# Antibody substitutions at the surface of a peptidoglycan-recognition protein

The target is a peptidoglycan-recognition protein from Chalcidoidea, the chalcid wasps. The site is formed largely by loops and helices, and the binder is an antibody Fv. None of these antibodies has been made or assayed, so all structures and binding effects are predictions.

Target sequence: MNYLSWKRKICKQAQFKEDEKISFIRRSEWGATKQRDDVNPLKIKPPTHVIIHHSATDTCTTRAVCQAKIRAFQKYHMNDKKWKDIGYNFIIGEDGNIYEGRGWGKNGAHTIDYNNRSIGICIIGTYQNRIPNIVAIKAIKNLISYGVTTGNISNNYILIGHRQADSTSCPGEKLYQFIQTLPHWMNDLNKI

Starting antibody: VH: QVQLQQSGAELVRAGSSVKMSCKASGYNIIVIIFNWVKQRPGQGLEWIGYIDARRGVTSYNEKFKGKTTLTVDRSSSTAYMQLRSLTSEDAAVYFCARYLSDDPHGSFYFMDSWGQGTTLTVSS VL: DIQMTQTTSSLSASLGDRVTISCRASQDISKNLNWYQQKPDGTVKLLIYYASRLQSGVPSRFSGSGSGTDYSLTISNLEHEDIATYFCQQGSLSSPTFGGGTKLEIK

A model of the two together, with the target as the first chain:
Amino acid sequence: MNYLSWKRKICKQAQFKEDEKISFIRRSEWGATKQRDDVNPLKIKPPTHVIIHHSATDTCTTRAVCQAKIRAFQKYHMNDKKWKDIGYNFIIGEDGNIYEGRGWGKNGAHTIDYNNRSIGICIIGTYQNRIPNIVAIKAIKNLISYGVTTGNISNNYILIGHRQADSTSCPGEKLYQFIQTLPHWMNDLNKI
Amino acid sequence: QVQLQQSGAELVRAGSSVKMSCKASGYNIIVIIFNWVKQRPGQGLEWIGYIDARRGVTSYNEKFKGKTTLTVDRSSSTAYMQLRSLTSEDAAVYFCARYLSDDPHGSFYFMDSWGQGTTLTVSS
Amino acid sequence: DIQMTQTTSSLSASLGDRVTISCRASQDISKNLNWYQQKPDGTVKLLIYYASRLQSGVPSRFSGSGSGTDYSLTISNLEHEDIATYFCQQGSLSSPTFGGGTKLEIK
């Protein structure tokens, strides 16, 4: 097999992943409250980091339960933390759905020193002693791939867990061990 | 997981000062909040204070203000606690421990990793 | 400061037993309650955080429960390595406080 033939096989594999549909549950669909104030656009575009979180709550495996939890997260972040909006760019449930938080191109409120250069992805549940189910794992991978393909995430992005950038156990030990097996995970951080 | 290695036992004269250390490995020190905890012989645990290694910000239990100073040296990945004007009441084991939070619950914290302790004896 | 009370200062039990250690807060702490184990050699480790969350690497025979002001640590199928003193702690950032400890001995 020559180089060009091999390269075409790799492009077909990338095409196959891109042909998998990404469906977002939009803010209006899960019942988001209006942002308190305009959320600042990202300072670093495209963002250079993808940061994985868990919610440290019970999980959800149906859309109705996941939506209710996301509304509760937003309420907590806005009322108790006094943030402009839910802190995450995207949220994933163990129902396999990808929920729009702040979305692309916006500053998050999820990781100190990284909010203006990263996409924060929260997996609903507590992943200290287990990893997310297979549909949630696929959603993580599909969301990141979609972001890279569409230019919403840097081609050379760095994947980290929240604990690498802050004093937290997030995203839980088992999920943290799992993301270390994914492409672009890095142990050593060059701090801003 | 972070490892916290504390300095060895100290025998120090009453009225003087002592400085003990807590070296972190396995993590970038900038993400560590160091706590210090006192345990007198046969007694429970008493929180002294913390230092946030990212910012150098400290917080102290009122009982230990004026008694203690917490510092960090980022280049050596080491936190320090100095105790001054030692008395027999200061003879204890002193622990360092890392604070963590799991953010969705707001302001709760836990000490997930502990040093082995430093025993302080105060002579008259 | 929030006072943490462990009324049982020492407890004896047999291998294989189920043991429950109680902790009471002077006010509602909303599950902001941690459990630590101190071995006879003085080493301390986290067992349970946020009332019921098991720390990684802690055996599943340990469990925590409670809410409001009343919390407990349960050890099922007691083993020799469980000889230790157990402390509860409310986990506020700026003013954490510990219970007095419960020393567990195996008969």
């Amino acid at each position: 097999m020559n180089y060009l033939s091999w390269k075409r096989k790799i492009c077909k594999q990338a095409q196959f992943k891109e042909d998998e549909k990404i469906s977002f549950i939009r803010r209006s669909e899960w019942g988001a409250t209006k942002q308190r104030d305009d959320v600042n656009p990202l300072k670093i575009k495209p963002p250079t980091h993808v940061i994985i979180h868990h919610s440290a709550t019970d999980t959800c495996t149906t859309r109705a339960v996941c939506q209710a939890k996301i509304r509760a997260f937003q309420k907590y972040h806005m009322n108790d933390k006094k943030w402009k909006d839910i802190g995450y760019n995207f949220i994933i449930g163990e129902d396999g759905n990808i929920y729009e938080g702040r979305g692309w191109g916006k500053n998050g409120a999820h990781t100190i020193d990284y909010n203006n250069r990263s996409i924060g992805i929260c997996i609903i549940g507590t992943y200290q002693n287990r990893i997310p189910n297979i549909v949630a794992i696929k959603a993580i991978k599909n969301l990141i791939s979609y972001g890279v393909t569409t230019g919403n995430i840097s081609n050379n992005y760095i994947l980290i867990g929240h604990r690498q950038a802050d004093s937290t156990s997030c995203p839980g030990e088992k999920l943290y061990q799992f993301i270390q097996t994914l492409p672009h995970w890095m142990n050593d951080l060059n701090k801003i | 997981q972070v490892q916290l290695q504390q300095s060895g036992a100290e025998l120090v004269r009453a009225g003087s000062s002592v400085k003990m250390s807590c070296k972190a490995s396995g993590y970038n020190i900038i993400v560590i909040i160091f706590n210090w905890v006192k345990q007198r012989p046969g007694q429970g645990l008493e929180w002294i204070g913390y230092i946030d290694a990212r910012r150098g910000v400290t917080s102290y239990n009122e009982k230990f203000k004026g008694k203690t100073t917490l510092t960090v040296d980022r280049s050596s990945s080491t936190a320090y606690m100095q105790l001054r004007s030692l008395t027999s009441e200061d003879a204890a084991v002193y622990f360092c421990a890392r604070y963590l939070s799991d953010d969705p619950h707001g302001s709760f914290y836990f000490m997930d990793s502990w040093g082995q302790g430093t025993t302080l004896t105060v002579s008259s | 400061d929030i006072q943490m009370t462990q009324t049982t200062s020492s407890l004896s039990a047999s291998l294989g037993d189920r043991v429950t250690i109680s902790c009471r807060a002077s006010q509602d702490i909303s599950k902001n309650l941690n459990w630590y184990q101190q071995k006879p050699d003085g080493t301390v480790k986290l067992l349970i955080y946020y009332a019921s969350r098991l720390q990684s690497g802690v055996p599943s025979r340990f469990s925590g429960s409670g809410s409001g002001t009343d919390y407990s640590l349960t050890i099922s199928n007691l083993e020799h390595e469980d000889i230790a003193t157990y402390f509860c702690q409310q986990g506020s950032l700026s003013s954490p406080t510990f219970g007095g400890g419960t020393k567990l001995e195996i008969k």

Numbering is sequential along each chain and follows no antibody scheme. Initially, heavy-chain V31, I33, L100 and S101 lie along the target's A165–S169 stretch, while heavy-chain R54 forms a salt bridge with target D113. Each design is compared with its parent, the best design up to that point.

## The heavy-chain loops and the light-chain edge

The first design combines heavy-chain R55Y, P104L and H105N, and is expected to enhance affinity. In CDR-H2, the arginine only grazes target I112, whereas the tyrosine rests against it and hydrogen-bonds to target D113. In CDR-H3, the leucine gives up the proline's packing against target S55 and A56, and both new residues make only marginal contact. The tyrosine's ring and hydroxyl plausibly help, but their effect is not isolated. All three substitutions are carried forward.

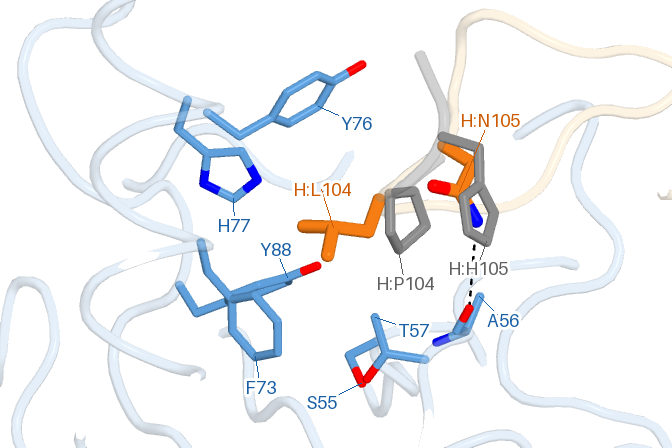
Heavy-chain P104L and H105N near target S55, A56, Y76 and H77, with old side chains gray, new ones orange and target residues blue. Each close-up shows one of several predicted models, with close polar atoms joined by dashes; only those that persist from model to model count as bonds in the text.

With heavy-chain I32P, I33M and N105H and light-chain Y49Q, the modelled interaction gets much weaker. In the parent, heavy-chain I33 of CDR-H1 sits against target S167, and the other three residues make glancing contacts. The variant cannot be placed reliably, so its contacts offer no explanation. Proline, which restricts the backbone and lacks an amide hydrogen, may distort CDR-H1.

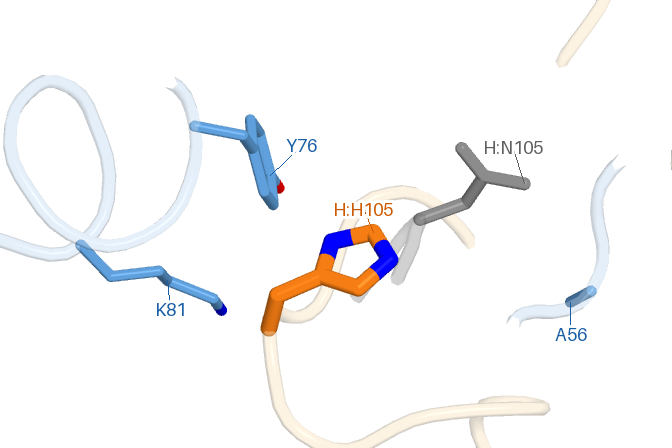
Heavy-chain N105H near target A56, Y76 and K81, with the variant laid onto the parent's pose.

A design carrying heavy-chain R54L, L100G and D103E and light-chain S56D is far less likely to bind, by the model. The antibody adopts a different pose, in which the new glutamate pairs with target R102. Lost are the arginine's salt bridge to target D113, the leucine's packing along target S167–S169 and the light-chain serine's contact with target E173. Removing several supports at once probably undermines the original arrangement.

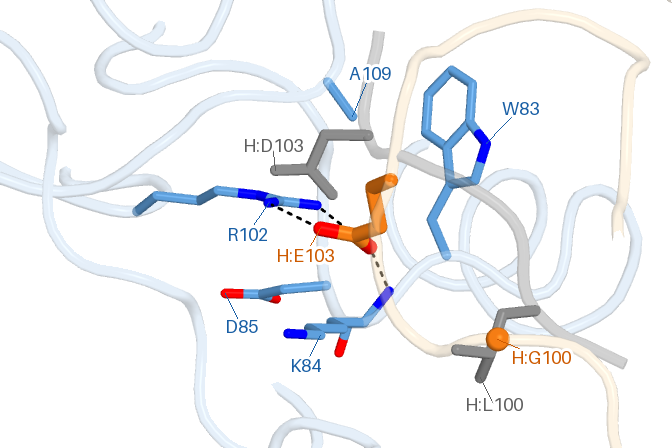
Heavy-chain D103E and L100G with target W83, K84 and R102, the parent being laid onto the new pose.

Heavy-chain V31I, I32P, Y55F and L104I together are expected to reduce affinity sharply. In the parent, the valine lies against target A165 and D166, and the tyrosine hydrogen-bonds to target D113, which phenylalanine has no hydroxyl to do. No dependable pose emerges for comparison. Both designs containing heavy-chain I32P share this problem, which casts suspicion on the proline without proving it responsible.

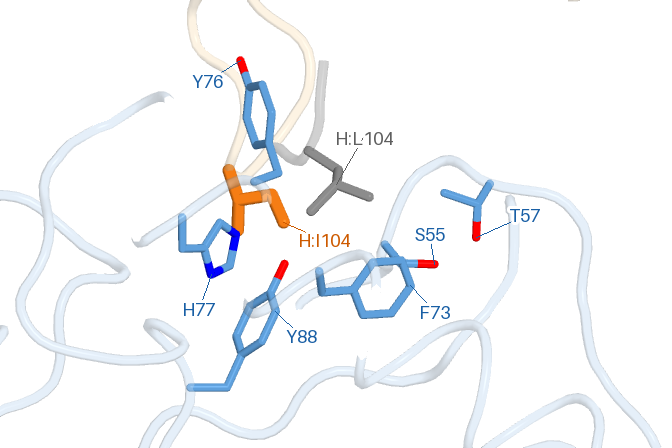
Heavy-chain L104I among target F73, Y76, H77 and Y88.

## CDR-H3 and the aromatic patch

Heavy-chain D103S alone makes the modelled interaction stronger. The aspartate only skims target H54 and T168, but the serine hydrogen-bonds to the backbone of target S55 and fits against S55 and A56. Next door, heavy-chain L104 gains packing against target W83 and H162. A small, neutral hydrogen-bonding residue seems to let the loop settle closer, and this design becomes the parent.

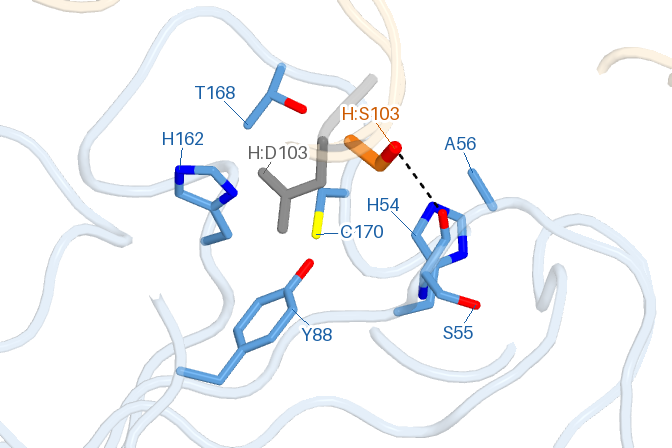
Heavy-chain D103S beside target H54, S55, A56 and T168.

The combination of heavy-chain N28V, V31Y, S101V and L104W is less likely to bind, by the model. The parent's leucine nestles among target W83, Y88, H110 and H162, whereas tryptophan lies against target S55, T57, F73 and Y76, perhaps because it is too large for the leucine's place. Heavy-chain position 28 also loses a hydrogen bond to target N190, although positions 31 and 101 keep most of their backbone bonding. No single cause can be assigned.

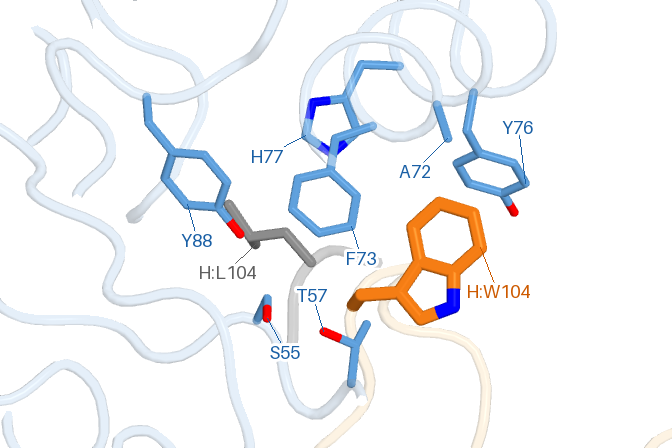
Heavy-chain L104W with target S55, T57, F73, Y76 and Y88.

Introducing heavy-chain I30Y, D52K, S101N and S107P is expected to enhance affinity. The asparagine preserves the serine's backbone bonds to target S167–S169 and adds a side-chain hydrogen bond to target T168. The proline exchanges a hydrogen bond to target Y76 for packing against it. Heavy-chain positions 30 and 52 make no lasting contact before or after, and light-chain bonds to target Q128 and N129 disappear. The CDR-H3 gains may outweigh the losses, though credit belongs to the set, which is carried forward whole.

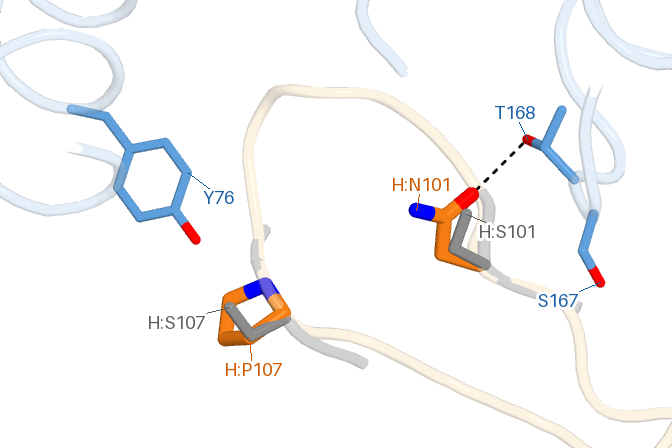
Heavy-chain S101N and S107P with target Y76, S167 and T168.

After heavy-chain P107R, predicted affinity is essentially unchanged. The arginine only brushes target Y76, D80 and K81, giving up the proline's packing. Elsewhere, a backbone hydrogen bond to target K81 appears and one to target S167 vanishes. These changes may offset each other, and the parent keeps its proline.

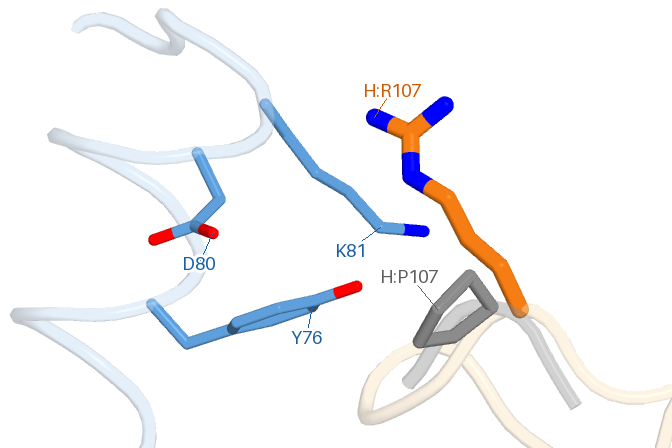
Heavy-chain P107R near target Y76, D80 and K81.

The substitution L104A in the heavy chain weakens the modelled interaction. Alanine retains the backbone bond to target H77 and the contact with target W83, but no longer reaches target Y88, H110 or H162. Since nothing else is substituted, the leucine's nonpolar bulk among these rings appears to matter.

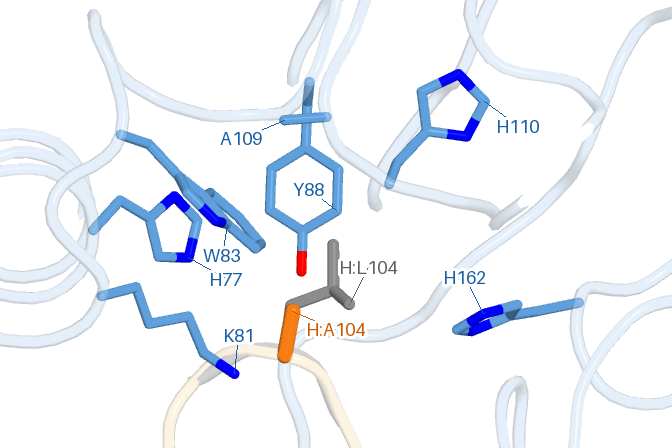
Heavy-chain L104A among target W83, Y88, H110 and H162.

By the model, a design with heavy-chain R54Q, S103T and N105W is much less likely to bind. Glutamine keeps a hydrogen bond to target D113 but loses the salt bridge and the contacts with target I112 and A165. Threonine preserves the serine's bond to target S55. Tryptophan spreads over target T57, A72, F73 and Y76, sacrificing the asparagine's hydrogen bonds to target S55, H77 and Y88. Added packing apparently cannot replace these polar interactions, although the substitutions' separate costs are unknown.

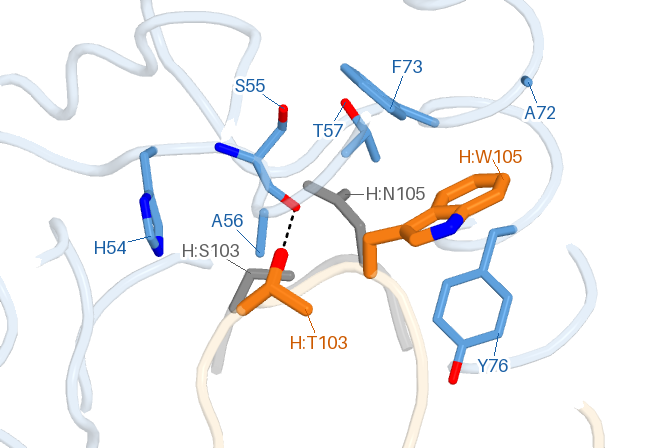
Heavy-chain N105W and S103T beside target S55, A56, F73 and Y76.

Heavy-chain L104D is expected to reduce affinity. Despite an extra backbone bond to target K81, aspartate loses the same packing against target Y88, H110 and H162 as alanine does. Placing a carboxylate among these rings may also carry a desolvation cost.

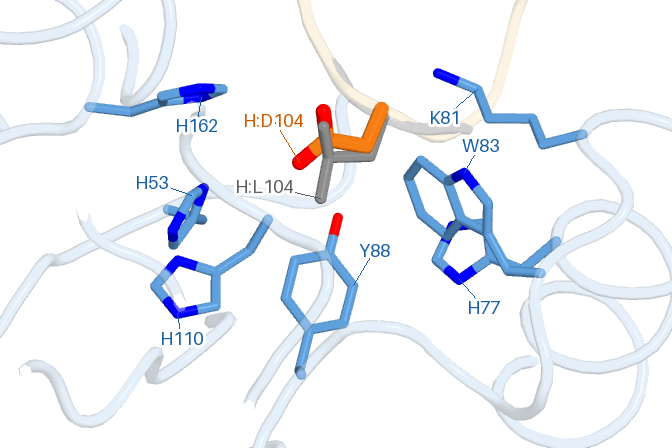
Heavy-chain L104D among target K81, W83, Y88, H110 and H162.

## The target's A165–S169 stretch and its surroundings

When heavy-chain Y55L, Y99R, G106S and P107A are combined, the modelled interaction gets far weaker. Replacing the tyrosines removes a hydrogen bond to target D113 and a backbone bond to target S167. The serine gains a backbone bond to target Y76, but the alanine scarcely reaches that residue. Unchanged heavy-chain R54, L100 and N101 also lose contacts with target A165 or S169, suggesting a loosening along the whole stretch.

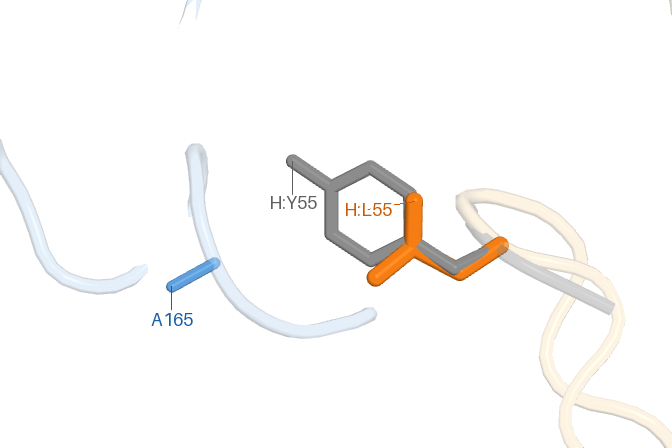
Heavy-chain Y55L near target A165, with the parent laid onto the new pose.

Heavy-chain I29V, Y30I, L104P and N105H make binding less likely, by the model. Neither CDR-H1 position contacts the target consistently, before or after. Proline leaves the aromatic patch for target A56, histidine forfeits the asparagine's hydrogen bonds, and heavy-chain N101 loses some bonding to target T168 and S169. The return to the starting residues at the CDR-H3 tip is thus the likelier cause.

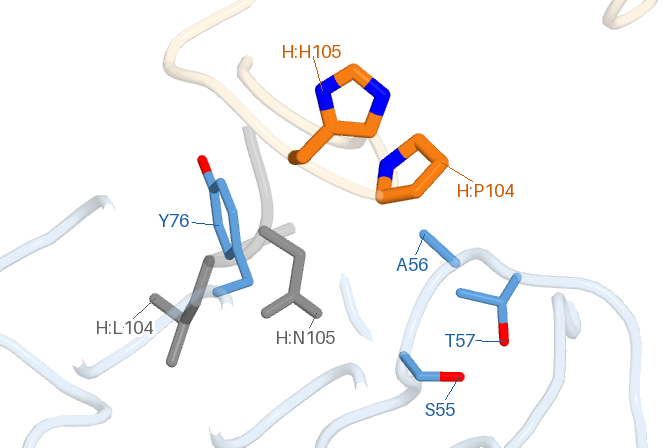
Heavy-chain L104P and N105H near target S55, A56 and Y76, with the parent laid onto the new pose.

Lower affinity is expected from heavy-chain L100N. Leucine lies along target S167, T168 and S169, while asparagine hydrogen-bonds to the first two but packs only against T168. Even on this polar stretch, broad nonpolar contact seems to be worth more than the added bonds.

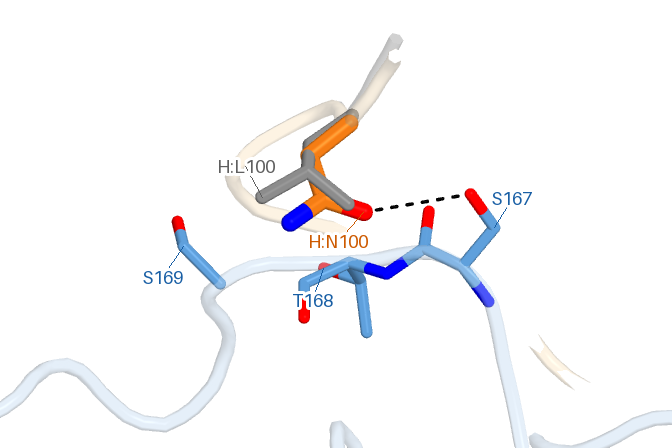
Heavy-chain L100N against target S167, T168 and S169.

## The interface as a whole

The best design overall carries heavy-chain I30Y, D52K, R55Y, S101N, D103S, P104L, H105N and S107P, with the light chain unchanged. Its interface is confidently predicted, and by the model it is far more likely to bind than the starting antibody.

Final antibody: VH: QVQLQQSGAELVRAGSSVKMSCKASGYNIYVIIFNWVKQRPGQGLEWIGYIKARYGVTSYNEKFKGKTTLTVDRSSSTAYMQLRSLTSEDAAVYFCARYLNDSLNGPFYFMDSWGQGTTLTVSS VL: DIQMTQTTSSLSASLGDRVTISCRASQDISKNLNWYQQKPDGTVKLLIYYASRLQSGVPSRFSGSGSGTDYSLTISNLEHEDIATYFCQQGSLSSPTFGGGTKLEIK

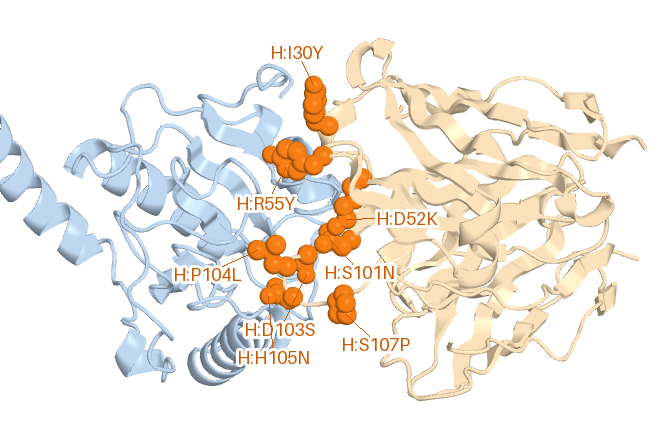
The whole final complex, with the target pale blue, the antibody pale orange and side chains that differ from the start as orange spheres.

The predictions favor an interface centred on heavy-chain CDR-H3. Single substitutions support leucine at position 100 along target S167–S169, a small neutral serine at 103 beside target S55, and leucine at 104 among target W83, Y88, H110 and H162. Combined substitutions suggest, less firmly, hydrogen-bonding asparagines at heavy-chain 101 and 105, with heavy-chain R54 and Y55 facing target D113. Heavy-chain position 107 accepts either proline or arginine.

In the heavy chain, the predictions disfavor a small or acidic residue at 104 and a polar asparagine at 100. Proline at 32, tryptophan at 104 or 105, and loss of the arginine at 54 are also best avoided, although each appears only alongside other substitutions.